Client: What is the target, and how does the starting design sit on it?

Consultant: The target is a MerR family transcriptional regulator from Nitrospiraceae, possibly just one domain of it.

Target sequence: MPDELNPDIDQVIAELFQPESYRREELCTCLGIGHELLDVCLSWELIQVTHTNMQGEEFFSTDAAERLSSALRLHRDLGINWAGVAVALELLDRISELEHTVHTQTKDS

The binder is an antibody Fv, numbered sequentially along each chain.

Starting design: VH: QVQLQESGPGLVKPSETLSLTCTVSGYSVSGLVAWGWIRQPPGKGLEWIGSIFAGRPLDYNPSLKTRVTISVDTSKNQFSLKLSSVTAADTAVYYCARWDQADSDDPEFKSPFIGIWGQGTMVTVSS VL: QSALTQPPSASGSPGQSVTISCTGTSSNIGRYNFVSWYQQHPGKAPKLMIYEVSKRPSGVPDRFSGSKSGNTASLTVSGLQAEDEADYYCSSQEEPFSDVFGGGTKLTVL

A model of the two together, with the target as the first chain:
Amino acid sequence: MPDELNPDIDQVIAELFQPESYRREELCTCLGIGHELLDVCLSWELIQVTHTNMQGEEFFSTDAAERLSSALRLHRDLGINWAGVAVALELLDRISELEHTVHTQTKDS
Amino acid sequence: QVQLQESGPGLVKPSETLSLTCTVSGYSVSGLVAWGWIRQPPGKGLEWIGSIFAGRPLDYNPSLKTRVTISVDTSKNQFSLKLSSVTAADTAVYYCARWDQADSDDPEFKSPFIGIWGQGTMVTVSS
Amino acid sequence: QSALTQPPSASGSPGQSVTISCTGTSSNIGRYNFVSWYQQHPGKAPKLMIYEVSKRPSGVPDRFSGSKSGNTASLTVSGLQAEDEADYYCSSQEEPFSDVFGGGTKLTVL
């Protein structure tokens, strides 16, 4: 049974149906940043490349774009260096997880 | 050279939809730039309406957001504005525009700017 | 309503300098170098004079200069000439491509 998707077909389908994703140049343009700054943010693992197509073009999700926008605001508005931004984003993620955990525990009890 | 030309009805009745088209020549509307609309009521200042990038809206002016749609027709190399439920307050000259981003001396941030303006078209909302 | 505050008018004699201010917030002028200035003669479309706070596009004379400090941007027109008589608008952005404009300044050359 041919139920396993061909990776080349999956990538073509993903590229055809990716209105909520950004190519690298699109991400940089819409956030008003250069490629060098994006590389710095990637090196701090603030966001990740979602996939790379056969031509070598990198793609990013809308969630990655939103997260990077938040990271840029922390850096610019508060003067936090990139190490501090990475920690802040991790702490915010942990707070969200804990708030969810508290909500589910109060609902179960 | 890149040129933008607005077209559409100059007179629109209250409560109807204002519909304008911007025809782009000398550059692809699918290019890596933003397109959008700015208006200017008679004797007053400039007001940004909304912008679109890569066939999708980037943002709309919050005061107009519920009434505005900007769309692209790549086959005609055009983009369009629809503003619904118009009133006399929507009487203005409407400009289509292209935002450019120059290569910046700042490697971190690029500052977009409106590099190209259309000629402008007057739209009057009157009964 | 204008998110950026400009004086409604400014004036100077030929050969003098005039500075037009544009005051915004930490969310626009104070956040990035997203500051542009546009010149508009009567009945004409606006024309870009300054982008990225202080840069001039090709064809704009160097007597037009821009700067900012904190939440206030400034356009200085030196060596005033009659053709500089126009309306001037500052612009900034909270996010790229989402302009907020000043109310405009009518520059009169006396």

The prediction cannot place this Fv on the target with any certainty. All structures and binding effects here are computed estimates that only experiments could confirm.

Client: How would you characterise the impact of light-chain Y32D on the bound state?

Consultant: It is predicted to stabilise it greatly. With tyrosine at this CDR-L1 position, there is no reliable binding mode. With aspartate, the Fv settles into place, and D32 lies against target R76 in a salt bridge. Pairing opposite charges plausibly gives the antibody an anchor. This becomes the best design so far.

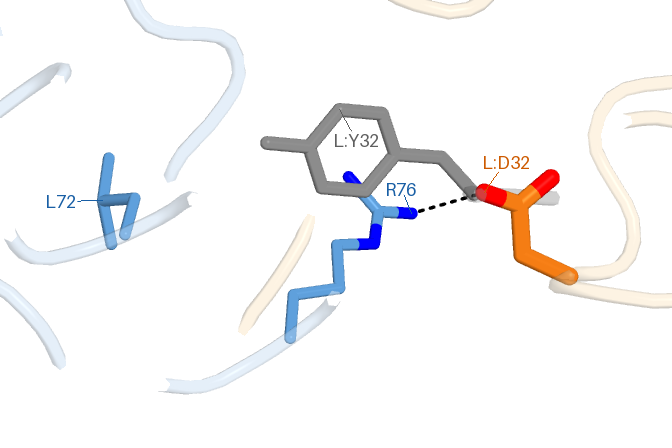
Light-chain Y32D beside target L72 and R76, with the old side chain gray, the new one orange and target residues blue. In every panel, a dashed line is a polar contact in that particular model; the discussion ignores those that don't recur across predictions.

Client: How does heavy-chain L32M/K110R with light-chain E95D/F97V change binding?

Consultant: It sharply erodes predicted binding, leaving no dependable pose. Heavy-chain L32 had rested against target E25 and E26, and K110 had a backbone hydrogen bond with target G32. Light-chain E95 had a salt bridge to target R73, and F97 touched C30. The replacements preserve charge or hydrophobicity but alter reach and shape, which may matter here. None can be blamed individually, and none is kept.

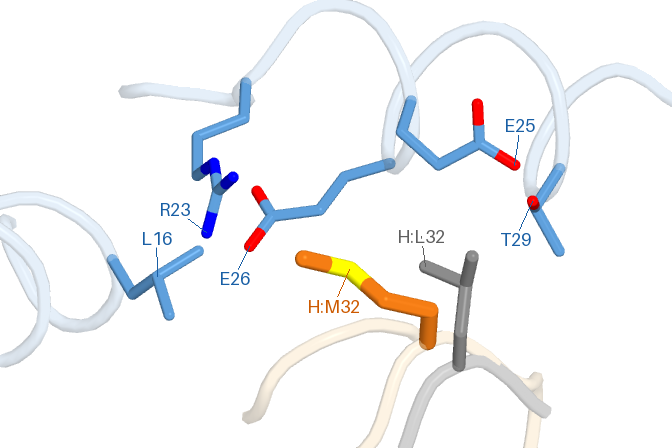
Heavy-chain L32M with target L16, R23, E25, E26 and T29.

Client: Is heavy-chain P57L/L58I/D106S with light-chain D32Y predicted to bind more tightly, and so worth synthesizing?

Consultant: No, it is expected to bind far worse, and its placement becomes uncertain. Heavy-chain P57 and D106 had no lasting target contact, and L58 only grazed target C30. Light-chain D32Y gives up the salt bridge to target R76 and restores the starting tyrosine. That makes it the likeliest cause, though this variant does not isolate it.

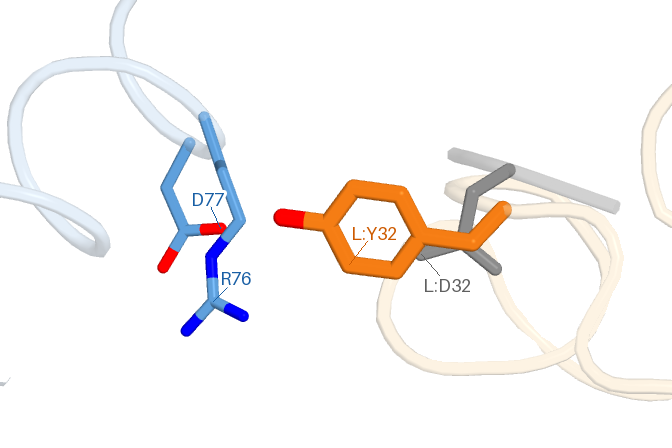
Light-chain D32Y with target R76 and D77.

Client: Does heavy-chain F53Y reduce predicted affinity?

Consultant: Yes, predicted affinity falls steeply. This CDR-H2 phenylalanine nestles among target Y22, E26, T29 and C30, and with tyrosine the model finds no convincing arrangement. The added hydroxyl may be hard to accommodate in this particular setting. The best design so far still carries only light-chain Y32D.

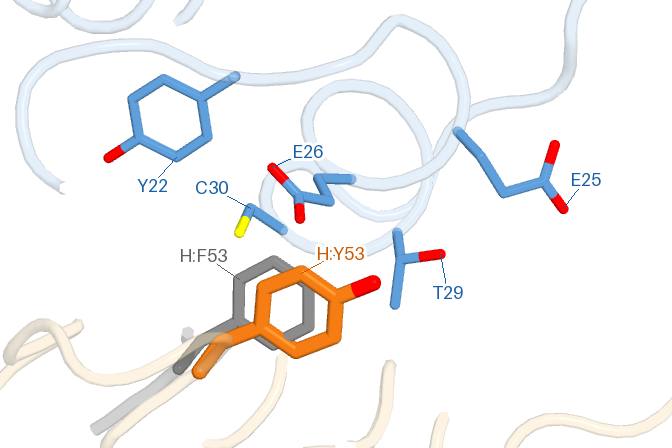
Heavy-chain F53Y with target Y22, E25, E26, T29 and C30.

Client: What does heavy-chain F53Y/P57F/F109Y/P112F do to the bound state?

Consultant: It stabilises the modelled complex, and the pose shifts. Y53 leaves target Y22 but stays against E26, T29 and C30, now hydrogen bonding to T29. Where neither proline made steady contact, F57 covers target Y22, E26 and C30, and F112 in CDR-H3 meets T29. Y109 keeps the phenylalanine's contacts with target I33, L37 and R76.

Elsewhere, heavy-chain K110 gains a salt bridge to target E25 and a hydrogen bond to T29. Heavy-chain L32 loses its contacts with E25 and E26, while R56 loses a hydrogen bond to the target P19 backbone and nears the like-charged R23.

F53Y is unfavorable alone, so its effect seems to depend on its neighbours, perhaps because the new rings reseat the loops. No single replacement earns the credit, and all four enter the best design so far.

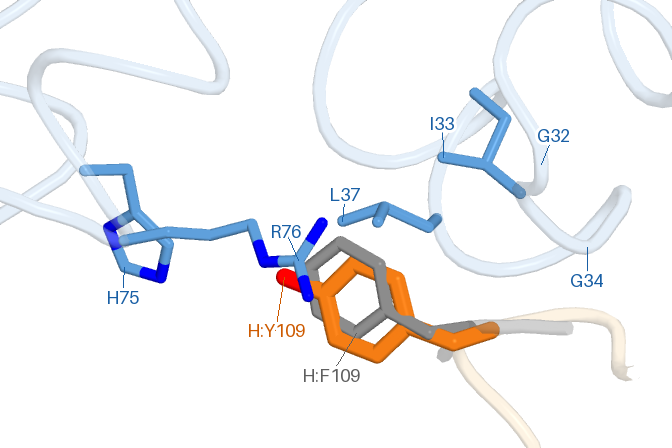
Heavy-chain F109Y with target G32, I33, G34, L37, H75 and R76.

Client: Briefly, how does light-chain R31G affect binding?

Consultant: It leaves predicted binding about as it is. This CDR-L1 arginine has a salt bridge to target D77 and a backbone hydrogen bond to R76, but also brings its positive charge near R76. Glycine makes no lasting contact. Losing attraction and repulsion together may roughly cancel out. R31 stays.

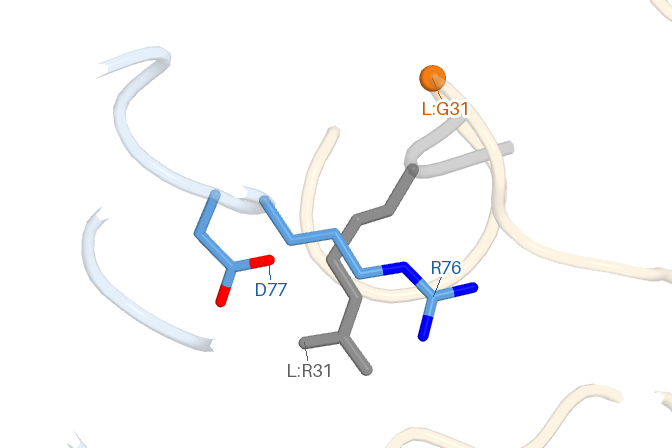
Light-chain R31G with target R76 and D77.

Client: Would light-chain P96G be worth making?

Consultant: No, it is expected to bind much more weakly. The CDR-L3 proline sits against target C30 and L31, and with glycine no trustworthy pose remains. Glycine removes that nonpolar surface and probably loosens a loop that proline holds in shape. P96 is retained.

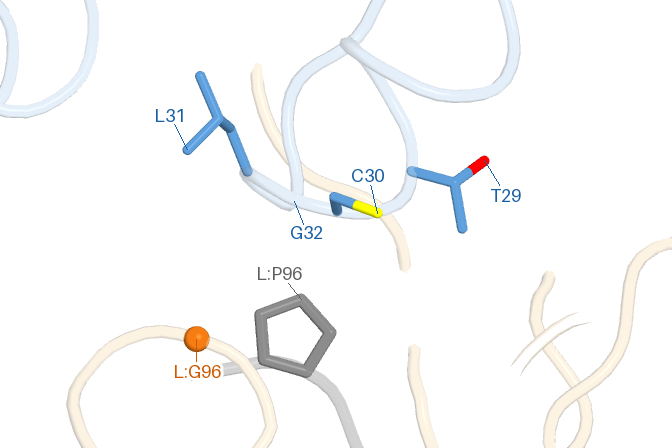
Light-chain P96G, laid onto the earlier design's pose, with target T29, C30, L31 and G32.

Client: Is heavy-chain Y109E expected to lower affinity?

Consultant: Yes, computed affinity drops a long way. The CDR-H3 tyrosine lies across target I33, L37 and R76, whereas glutamate merely brushes G32, I33 and G34. An acid might seem a good partner for R76, but no salt bridge appears. The site seems to prefer nonpolar bulk, so Y109 stays.

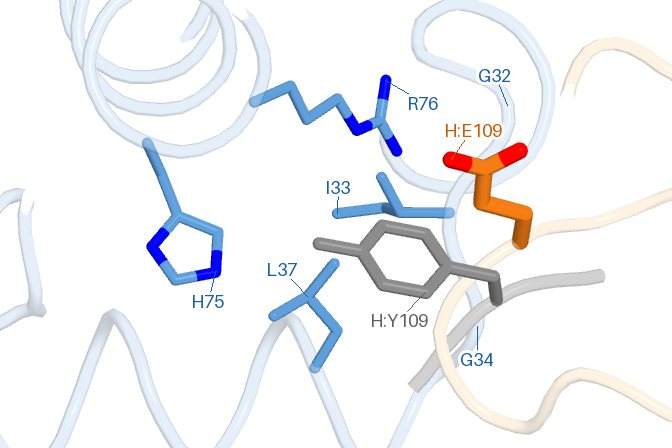
Heavy-chain Y109E with target G32, I33, G34, L37, H75 and R76.

Client: How does heavy-chain Y109I affect the bound state?

Consultant: Its predicted stability is essentially unaltered. Isoleucine makes only light contact with target G32, L37 and R76. However, heavy-chain D106 now meets target G34 and H35 and hydrogen bonds to the H35 backbone. Heavy-chain K110 loses its hydrogen bond to T29, and light-chain R31 moves clear of R76's charge. A hydrophobic side chain without a ring seems tolerable, perhaps helped by these adjustments. With no gain, tyrosine remains.

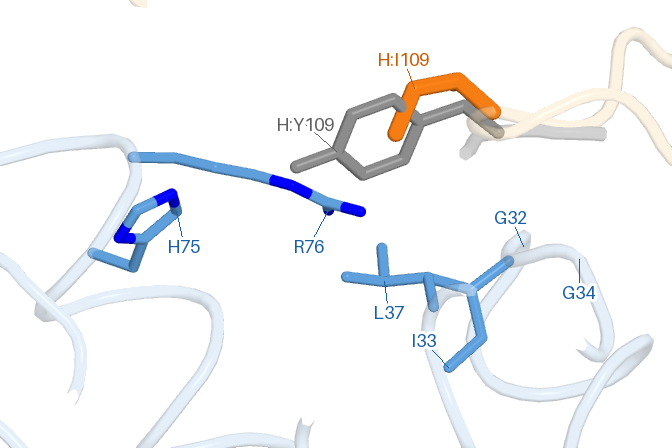
Heavy-chain Y109I with target G32, I33, G34, L37, H75 and R76.

Client: In short, what do heavy-chain F57L/F112R and light-chain P96A/F97A do to binding?

Consultant: They badly erode it in the prediction, and the pose moves. Heavy-chain L57 holds target C30 but loses Y22 and E26, while R112 leaves T29 and only skims C30, L31 and G32. Light-chain A96 trades contact with C30 and L31 for a backbone hydrogen bond to target D77, and A97 no longer reaches T29.

Heavy-chain Y53 also loses E26, and K110 loses its bridge to E25. New contacts from heavy-chain Q101 to T29 and R56 to Y22 do not appear to compensate. Removing so many rings probably strips too much packing, though the individual effects cannot be separated. The variant is dropped.

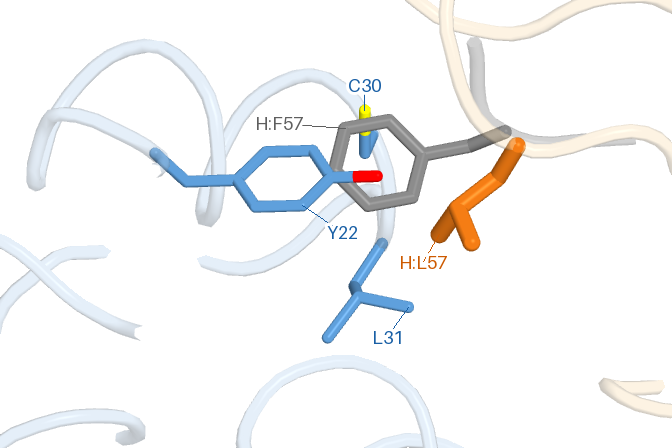
Heavy-chain F57L, with the old binder laid onto the new pose, beside target Y22, C30 and L31.

Client: If my goal is higher predicted affinity, should I synthesize heavy-chain Y109D?

Consultant: No, it is predicted to bind far worse. Aspartate gives up the tyrosine's hold on target I33, L37 and R76 for glancing contact with G32, I33 and G34. Light-chain P96 also loses target L31. With both acids disfavored and isoleucine tolerated, the trouble is more likely charge at a nonpolar patch than simply the missing ring. Y109 stays.

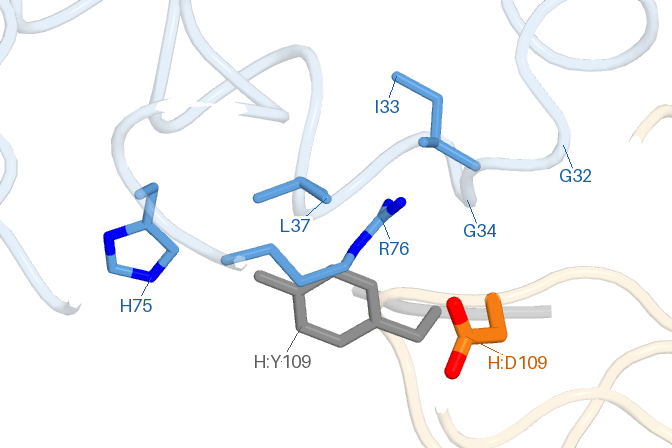
Heavy-chain Y109D with target G32, I33, G34, L37, H75 and R76.

Client: Does heavy-chain F112Q decrease the computed affinity?

Consultant: Yes, modelled affinity decreases greatly. Phenylalanine leans on target T29, while glutamine scarcely reaches G32. Heavy-chain Q101 moves onto T29 and bonds to its backbone, and light-chain R31 eases away from R76's charge, but heavy-chain K110 loses its hydrogen bond to T29. The ring probably both covers the threonine and supports CDR-H3, which a flexible polar side chain may do poorly. F112 is kept.

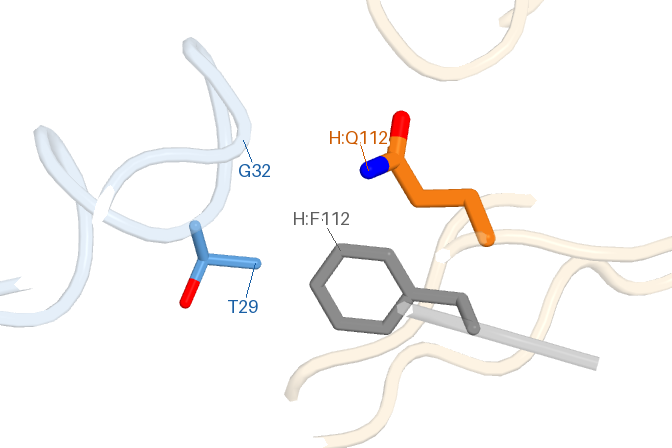
Heavy-chain F112Q with target T29 and G32.

Client: How would you describe the bound state with heavy-chain Y53M/R56T/K110M and light-chain F97Q?

Consultant: It is strongly destabilised in the prediction, with no settled pose. Heavy-chain R56 had a salt bridge to target E26 and a hydrogen bond to the S21 backbone. K110 had bridged to E25, hydrogen bonded with T29 and G32, and lain along C28, G32 and I33. Both positive charges facing the acidic pair vanish, as do the heavy-chain Y53 and light-chain F97 rings at T29. Any of these losses could matter, and none of the replacements is adopted.

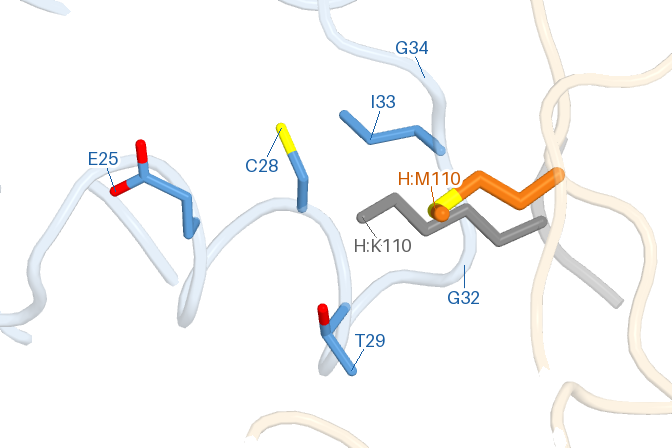
Heavy-chain K110M with target E25, C28, T29, G32, I33 and G34.

Client: Put briefly, how does heavy-chain E108T change binding?

Consultant: It boosts predicted binding. Both residues at this CDR-H3 position touch target L37 and share a backbone hydrogen bond with G34. The difference is at heavy-chain D106, which gains contact with target G34 and H35 and a hydrogen bond to the H35 backbone. A shorter, neutral side chain may let this acidic loop settle closer. Those D106 contacts also appear with Y109I without a net gain, so keeping the tyrosine's packing may matter too. E108T joins the best design so far.

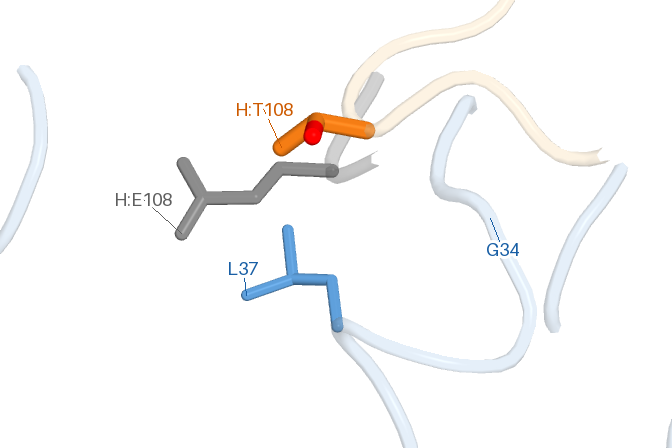
Heavy-chain E108T with target G34 and L37.

Client: Is heavy-chain A54S worth synthesizing?

Consultant: Probably not, as predicted binding looks unchanged. The CDR-H2 alanine has no persistent contact, and serine just grazes target E26. Light-chain R31 gains contact with target D77 and light-chain D32 a backbone hydrogen bond to R76, without evident benefit. Position 54 seems peripheral, and alanine stays.

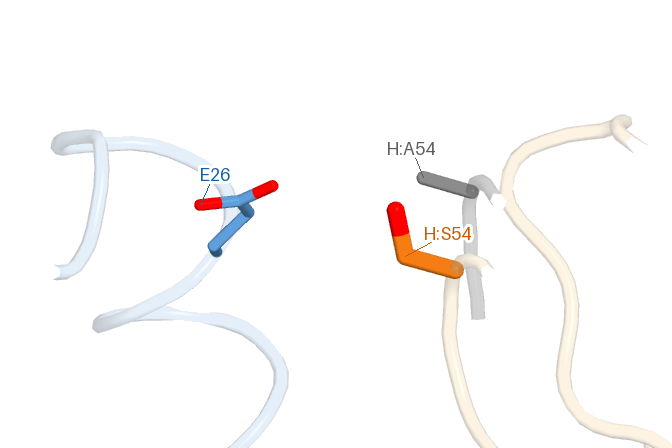
Heavy-chain A54S with target E26.

Client: Which design is best overall?

Consultant: The one combining light-chain Y32D with heavy-chain F53Y/P57F/E108T/F109Y/P112F. It has a confidently modelled interface and is predicted to bind far better than the start.

Final design: VH: QVQLQESGPGLVKPSETLSLTCTVSGYSVSGLVAWGWIRQPPGKGLEWIGSIYAGRFLDYNPSLKTRVTISVDTSKNQFSLKLSSVTAADTAVYYCARWDQADSDDPTYKSFFIGIWGQGTMVTVSS VL: QSALTQPPSASGSPGQSVTISCTGTSSNIGRDNFVSWYQQHPGKAPKLMIYEVSKRPSGVPDRFSGSKSGNTASLTVSGLQAEDEADYYCSSQEEPFSDVFGGGTKLTVL

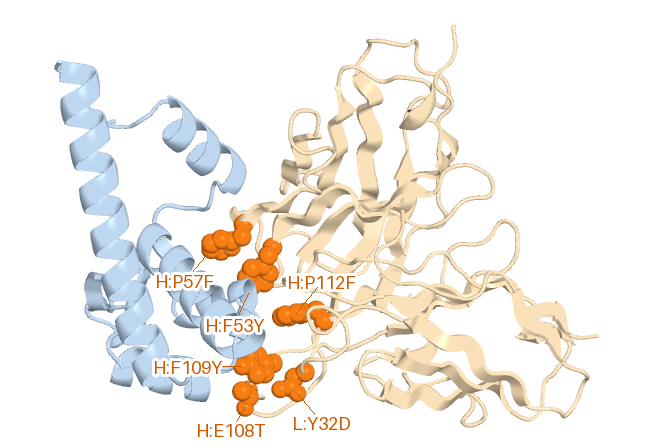
The whole final complex, with the target pale blue, the binder pale orange and side chains that differ from the start as orange spheres.

Client: So what does this target want from a binder?

Consultant: The predictions favor rings over the target surface from Y22 to L31: heavy-chain Y53, F57 and F112, with light-chain P96 and F97. Positive side chains at heavy-chain 56 and 110 suit target E26 and E25, though neither is tested alone. CDR-H3 follows target G32 to E36 through hydrogen bonds to the backbone, with threonine preferred to glutamate at heavy-chain 108. Position 109 needs a hydrophobic or aromatic side chain facing target I33, L37 and R76.

Aspartate at light-chain 32 first establishes a pose by pairing with target R76, although that bridge is not a steady feature of the final interface. Light-chain 31 and heavy-chain 54 tolerate the small residues tried.

The predictions argue against acids at heavy-chain 109, glutamine at heavy-chain 112, glycine at light-chain 96, heavy-chain F53Y without its accompanying replacements, and removing several rings or salt bridges at once.